# Designing a minibinder for the nucleotide binding protein PINc

The target is the nucleotide binding protein PINc from Methanomicrobiaceae.

Target sequence: MAPDRNGNPGRIKVIFDANALMIPGQFGVDIFSEIEGVLGSYEPLTLEDVLSELKGISTGKGRDSSAARVGIMLSKRCRVVSGPYSGLTVDDRIISYAEFCGGIVATNDRGLKERLLDKNIDVITLRKQKTFEIIKA

Starting minibinder: SEEEENRLYLKRAAILSRLIIALYEEEGAEFALEYVRNLIEDREAESDEPGPGLKAALATFKKLESILEKIFAAEQAAQ

Predicted starting complex, target first:
Amino acid sequence: MAPDRNGNPGRIKVIFDANALMIPGQFGVDIFSEIEGVLGSYEPLTLEDVLSELKGISTGKGRDSSAARVGIMLSKRCRVVSGPYSGLTVDDRIISYAEFCGGIVATNDRGLKERLLDKNIDVITLRKQKTFEIIKA
Amino acid sequence: SEEEENRLYLKRAAILSRLIIALYEEEGAEFALEYVRNLIEDREAESDEPGPGLKAALATFKKLESILEKIFAAEQAAQ
């Protein structure tokens, strides 16, 4: 395990939102391997609330439903957490958990990205559907 | 560079091939087939003149598509 952004011996924690877990099914990109290319070894995490959101999307039709089904399958590669966090929305809870664990968040949602950066939480985002980059807060 | 781009296409093709196989195992031939077809379409749209890496990736995905088509057809015939 390599040291992370704070010099800690543990792995960097990356929290995936529903949008990020849908990327492989939407664009044919292996998000876990791409992020490993940027960060090296890291611990992939997601929330039970994110899985519930994906399950809701997966009951529909079309490419978004298919991407959500792929996302649910890929979530098995993540450690799934149910807390500690607070807030009413899934986005609130993602921010809360990132603050708790010192993690960074993988998302392409513009609103969530802006909120994370305002809270000094780094963001991993897919740029131009090709490359992942870290946006430092 | 062209060499880095080719290497990236080959790396992603290997990873995506394992994903397609996993999708077949977990979700069935029809879903995996639909997924690989969309992937091929998207990759073909990326370049009018594909380089060696993209060509190799497409060949790999088209082989998987052919295999999945045969599996799906056999499953339909067995019903």
């Amino acid at each position: 395990m390599a040291p992370d952004r704070n010099g800690n011996p543990g792995r960097i924690k990356v929290i995936f939102d529903a949008n990020a877990l849908m990327i492989p099914g939407q664009f044919g990109v292996d998000i876990f391997s791409e992020i490993e290319g940027v960060l090296g070894s890291y611990e992939p995490l997601t929330l039970e609330d994110v899985l519930s959101e994906l399950k809701g999307i997966s009951t529909g039709k079309g490419r978004d439903s298919s991407a959500a089904r792929v996302g649910i399958m890929l979530s098995k590669r993540c450690r799934v957490v149910s807390g500690p966090y607070s807030g009413l929305t899934v986005d609130d809870r993602i921010i809360s958990y990132a603050e708790f664990c010192g993690g960074i968040v993988a998302t392409n949602d513009r609103g969530l990205k802006e909120r994370l950066l305002d809270k000094n939480i780094d963001v991993i985002t897919l740029r131009k559907q090709k490359t992942f980059e870290i946006i430092k807060a | 560079s062209e060499e880095e781009e080719n290497r990236l296409y080959l790396k992603r093709a290997a990873i995506l091939s394992r994903l397609i196989i996993a999708l077949y195992e977990e979700e069935g031939a029809e879903f995996a087939l639909e997924y690989v077809r969309n992937l091929i379409e998207d990759r073909e749209a990326e370049s009018d003149e594909p380089g060696p890496g993209l060509k190799a990736a497409l060949a790999t995905f088209k082989k998987l598509e052919s295999i999945l088509e045969k599996i799906f057809a056999a499953e339909q015939a067995a019903q």

Every structure and binding effect described here is predicted by computation rather than measured.

## E34D

The first candidate shortens Glu34, on the binder's second helix, which only grazes the target's Ser66. Predicted binding is essentially unchanged. Aspartate keeps both the charge and the faint contact, and the starting design stays.

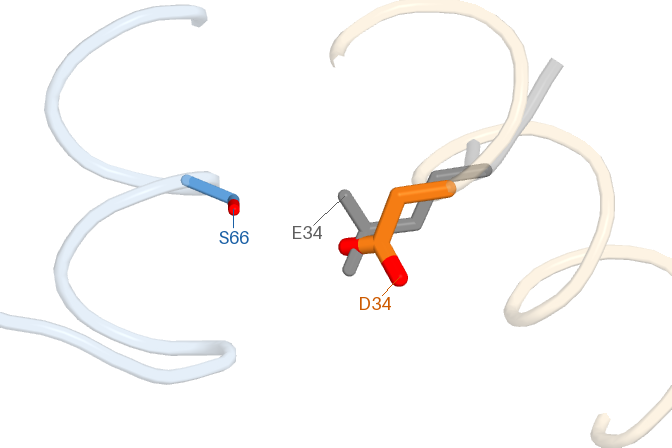
E34D beside the target's Ser66, with the old side chain gray, the new one orange and target residues blue. Only one of the repeated predictions is pictured each time, with dashes for its possible hydrogen bonds; the discussion ignores those that don't recur across predictions.

## I15V

Ile15, on the binder's first helix, rests against the target's Asp30. Replacing it with valine is predicted to improve binding. Valine retains that contact and adds the target's Ser33, perhaps because a smaller branched side chain sits more snugly here. This becomes the best design so far.

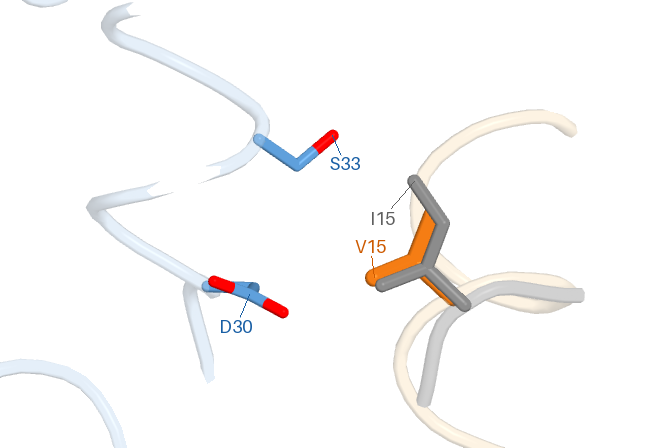
I15V with the target's Asp30 and Ser33.

## K11V/E26K/E34D

The binder's Lys11 brushes the target's Ser33, and its Glu34 brushes Ser66. Its Glu26 lies against the target's Met73 and forms a salt bridge with Lys76. Together, the replacements are predicted to impair binding severely, and no reliable bound arrangement emerges. Putting a positive charge opposite Lys76 is a plausible cause, though K11V may also contribute.

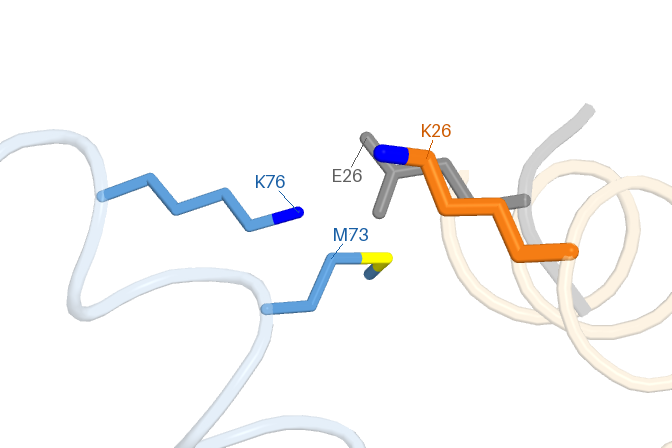
E26K with the target's Met73 and Lys76.

## E34T

Threonine now replaces the binder's Glu34, which lightly touches the target's Ser66. The candidate is predicted to impair binding, and Thr34 makes no lasting contact. Since aspartate was tolerated, the lost charge may matter, or threonine's branched side chain may suit the helix poorly.

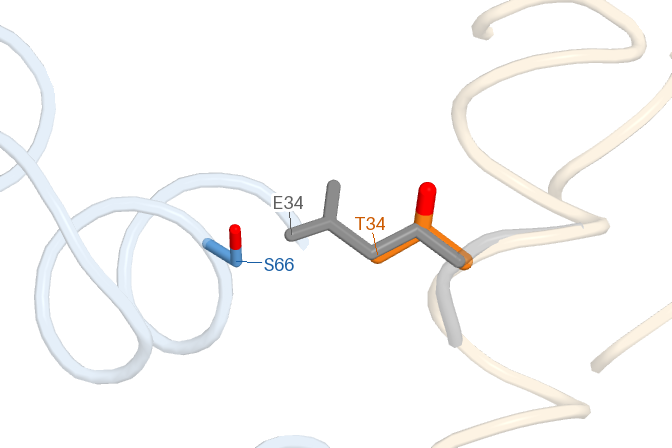
E34T near the target's Ser66.

## R12E/E26R/E34N

On the binder's first helix, Arg12 forms a salt bridge with the target's Glu34 and a hydrogen bond to the Lys130 backbone. The binder's Glu26 meets Met73 and pairs with Lys76, while its own Glu34 skims Ser66. This combination is predicted to impair binding greatly, leaving the binder without a dependable placement. Both charge reversals could turn attraction into repulsion, but their effects cannot be separated from each other or from E34N.

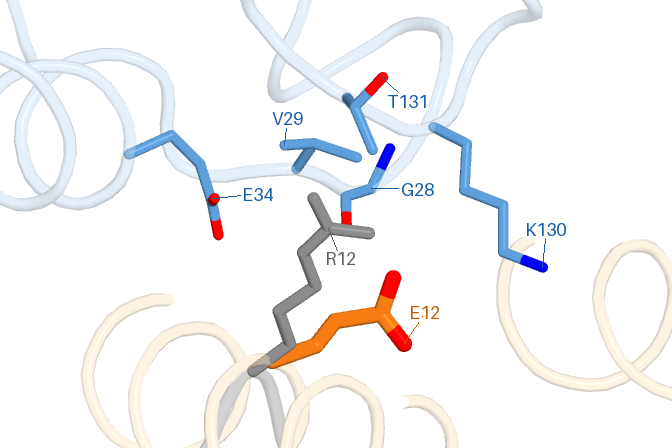
R12E overlaid on the earlier design's pose, with the target's Gly28, Val29, Glu34 and Lys130.

## R12L/N38I/E41M

The binder's Arg12 engages the target's Glu34 and Lys130. On the second helix, Asn38 hydrogen-bonds to the target's Arg63, and Glu41 forms a salt bridge with it. Making all three hydrophobic is predicted to impair binding sharply. The complex cannot be modelled with confidence, probably because these side chains cannot supply the polar interactions they displace.

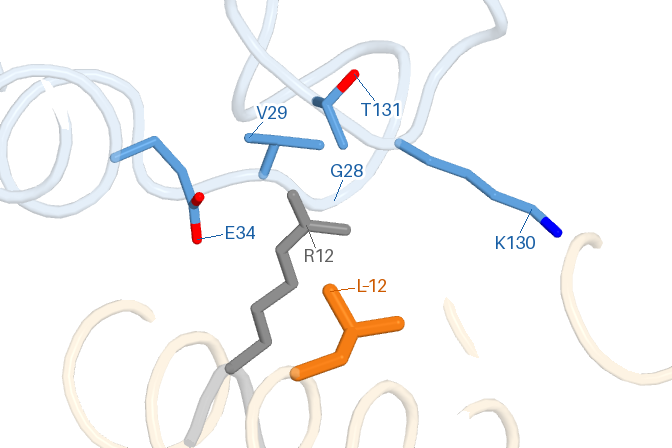
R12L with the target's Gly28, Val29, Glu34 and Lys130.

## A22R/L39Y

Two marginal binder residues grow: Ala22, just touching the target's Met73, and Leu39, just touching Gly28. The pair is predicted to impair binding. Arg22 leans on Met73 but approaches the target's Arg77, where like charges may repel, and Tyr39 merely grazes Gln26. Other contacts rearrange, and the binder's Arg43 loses its hydrogen bond to the Gly28 backbone. Val15 remains the only replacement carried forward.

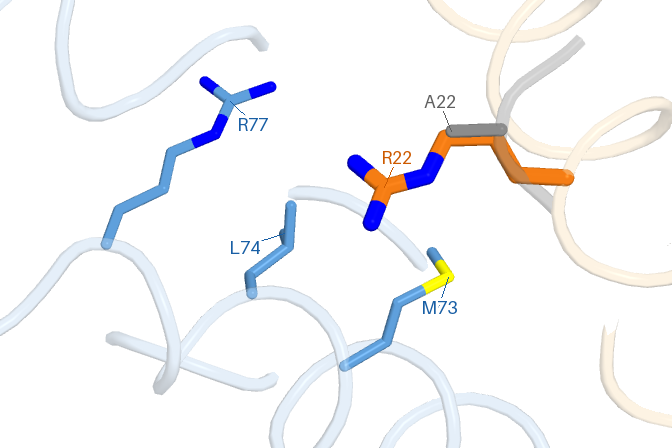
A22R with the target's Met73, Leu74 and Arg77.

## L19V

The binder's Leu19 makes light contact with the target's Pro24, Met73 and Leu74. Shortening it is predicted to impair binding. Val19 settles against Val70, while the binder's Phe31 loses that same partner and Val15 loses Ser33. Leucine's longer reach may help seat the helix across this hydrophobic patch.

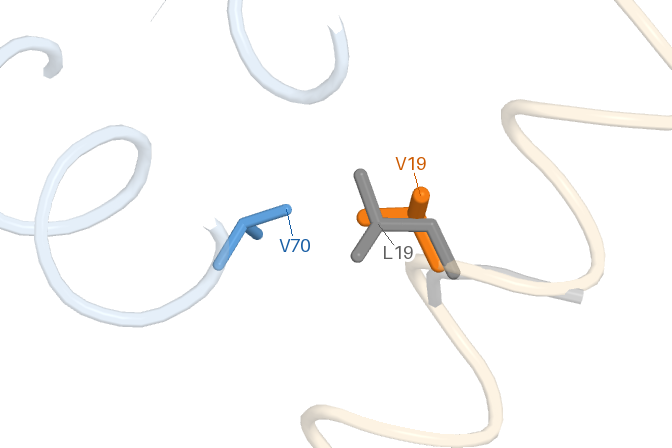
L19V beside the target's Val70, with the old binder overlaid on the new pose.

## F31S

Phe31, on the binder's second helix, lies across the target's Ser66, Arg69 and Val70. Exchanging it for serine is predicted to improve binding greatly, giving a new best design so far.

Ser31 scarcely reaches Arg69, but the whole binder shifts. Its Lys11 takes over from Arg12 as the salt-bridge partner of the target's Glu34. Arg12 leaves the Lys130 backbone, rests on Gly28 and hydrogen-bonds to the Gln129 backbone. The gain probably comes from this new seating, as serine itself offers little contact.

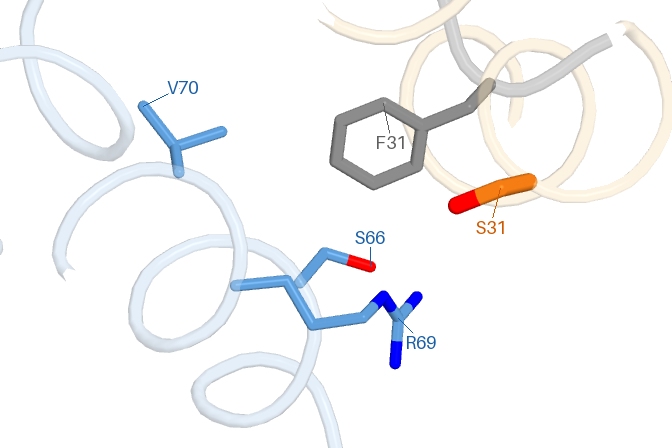
F31S with the target's Ser66, Arg69 and Val70.

## R12H

The binder's Arg12 now sits on the target's Gly28 and bonds to the Gln129 backbone. With histidine there, predicted binding holds about level. His12 lies along Gly28 and Val29 and hydrogen-bonds to the Phe27 backbone, so one backbone partner seems to substitute for another. Arginine is retained.

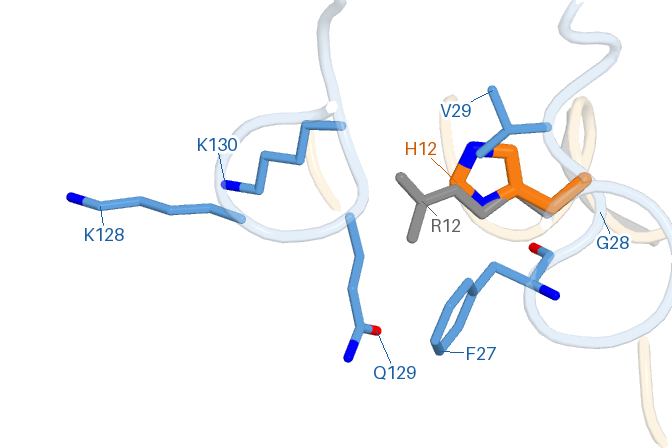
R12H with the target's Phe27, Gly28, Val29 and Gln129.

## L8F/R43K

The binder's Leu8 skims the target's Gln129, and its Arg43 hydrogen-bonds to the Gln26 backbone. These replacements are predicted to impair binding. Phe8 rests against Lys130 and the binder's Arg12 gains a bond to the Phe27 backbone, but Lys43 finds no consistent partner. Lysine may lack the reach and geometry of arginine's guanidinium group, although the phenylalanine could share responsibility.

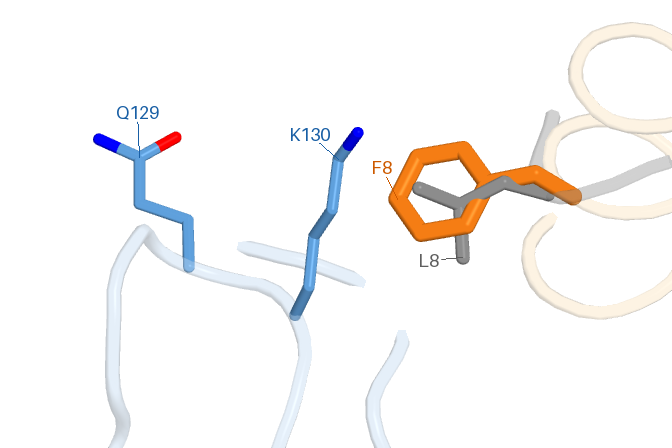
L8F with the target's Gln129 and Lys130.

## A22G/S31Y/N38H

At this stage the binder's Ala22 lies against the target's Met73, Ser31 grazes Arg69, and Asn38 hydrogen-bonds to Ser66. The combination is predicted to improve binding, and all three replacements are carried forward.

Gly22 has little contact with Met73, but Tyr31 and the binder's Leu23 now rest on Arg69, and His38 covers Gly62 and Arg63. Rings can lie favorably along arginine side chains, which may explain the gain, though no single replacement can be credited. Position 31 evidently has room for an aromatic residue in this setting.

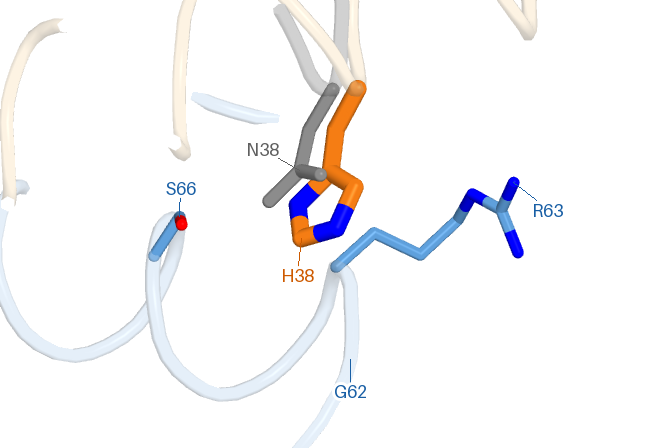
N38H with the target's Gly62, Arg63 and Ser66.

## R12F/R43H

The binder's Arg12 contacts the target's Gly28 and the Gln129 backbone, while Arg43 only brushes Gln26 and Phe27. Replacing both is predicted to impair binding severely. Phe12 nestles against Phe27 and Gly28 but cannot hydrogen-bond through its side chain, and His43 has no stable contact. The binder's Arg18 gains a salt bridge with Asp30, yet His38 and Glu41 both lose Arg63. That loosening of the second helix may account for part of the drop.

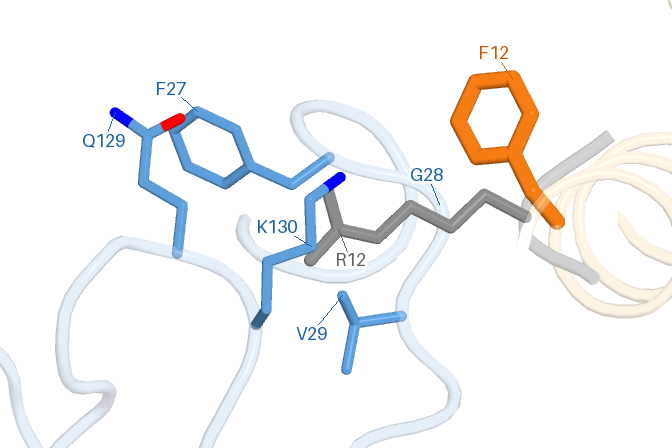
R12F with the target's Phe27, Gly28, Val29 and Gln129.

## Y31D/H38Y

The binder's Tyr31 leans on the target's Arg69, and His38 on Gly62 and Arg63. This pair makes little difference to predicted binding. Asp31 forms a salt bridge with Arg69, Tyr38 stays against Arg63, and the binder's Leu16 reaches Gly25. However, Glu41 loses its salt bridge to Arg63 and Asp42 its close fit there. Gains and losses appear to cancel, and neither replacement is kept.

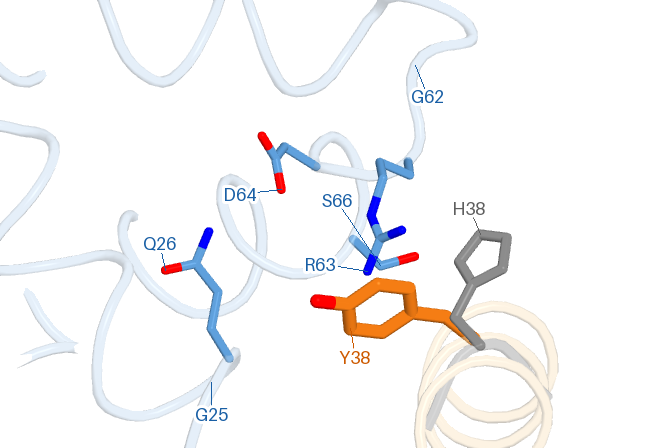
H38Y with the target's Gly62, Arg63 and Ser66.

## E27D/E34D

The binder's Glu27, on the first helix, has no regular partner, and its Glu34 skims the target's Ser65, Ser66 and Arg69. Shortening both is predicted to improve binding, and the candidate becomes the best design so far.

Asp27 forms a salt bridge with Arg69, while Asp34 lies against Lys61 and hydrogen-bonds to the Gly62 backbone. The binder's Tyr31 and Glu30 also reach Lys61, the latter through a salt bridge. The shorter acids seem to fit this positive surface well. E34D was neutral in the starting design, so any benefit from it probably depends on E27D or the intervening changes.

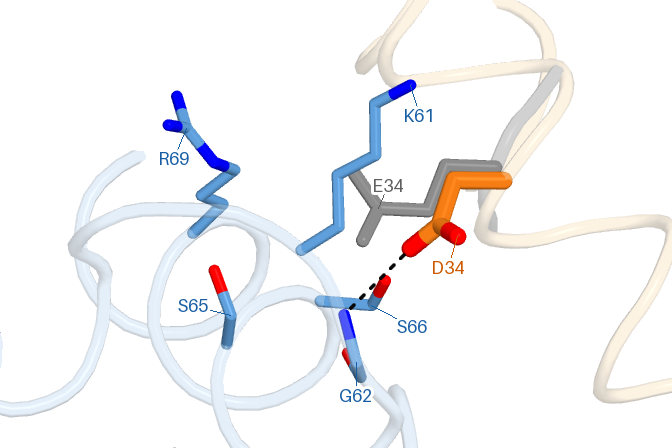
E34D with the target's Lys61, Gly62, Ser66 and Arg69.

## R12K/D27T

The binder's Arg12 rests on the target's Gly28, and Asp27 pairs with Arg69. Predicted binding stays much the same after both are replaced. Lys12 keeps Gly28 and adds a hydrogen bond to the Phe27 backbone, whereas Thr27 only grazes Arg69. The new bond may offset the lost salt bridge, or neither may matter much. The replacements are not adopted.

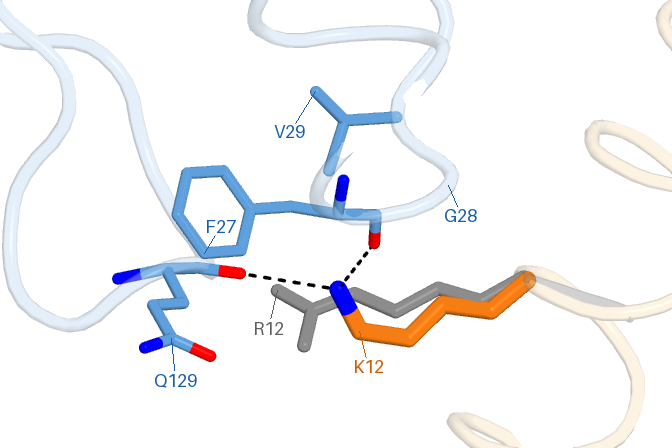
R12K with the target's Phe27, Gly28, Val29 and Gln129.

## What the predictions favor against PINc

The best design overall is the E27D/E34D candidate, which differs from the start by I15V/A22G/E27D/F31Y/E34D/N38H. Its interface is modelled with confidence, and it is predicted to bind far better than the starting design.

Final sequence: SEEEENRLYLKRAAVLSRLIIGLYEEDGAEYALDYVRHLIEDREAESDEPGPGLKAALATFKKLESILEKIFAAEQAAQ

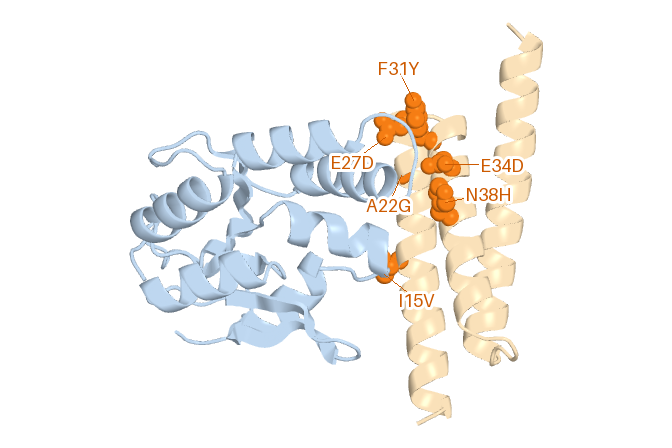
The final complex, with the target pale blue, the binder pale orange and side chains that differ from the start as orange spheres.

The predictions favor acidic residues facing the target's positive charges. The binder's Glu26 pairs with Lys76, Asp27 with Arg69, Glu30 with Lys61, and Glu41 and Asp42 with Arg63, while Asp34 meets the Gly62 backbone. Conversely, the binder's Lys11 complements the target's Glu34.

Between these charges, the first helix presents aliphatic side chains: Val15 and Leu16 over the target's Gly28, Leu19 across Pro24, Val70 and Leu74, and Leu23 along Arg69. On the second helix, Tyr35 hydrogen-bonds to the Gly25 backbone, and Tyr31 and His38 lie along basic side chains. Position 31 accepts varied chemistry, and its largest predicted gain comes with a shift of the whole binder. Position 12 appears to suit a hydrogen-bond donor such as arginine, histidine or lysine.

The predictions disfavor valine at binder position 19 and threonine at 34. On the weaker evidence of combined replacements, they also argue against positive charge at 22 or 26, an acidic or hydrophobic residue at 12, hydrophobic replacements at 38 and 41 together, and giving up Arg43.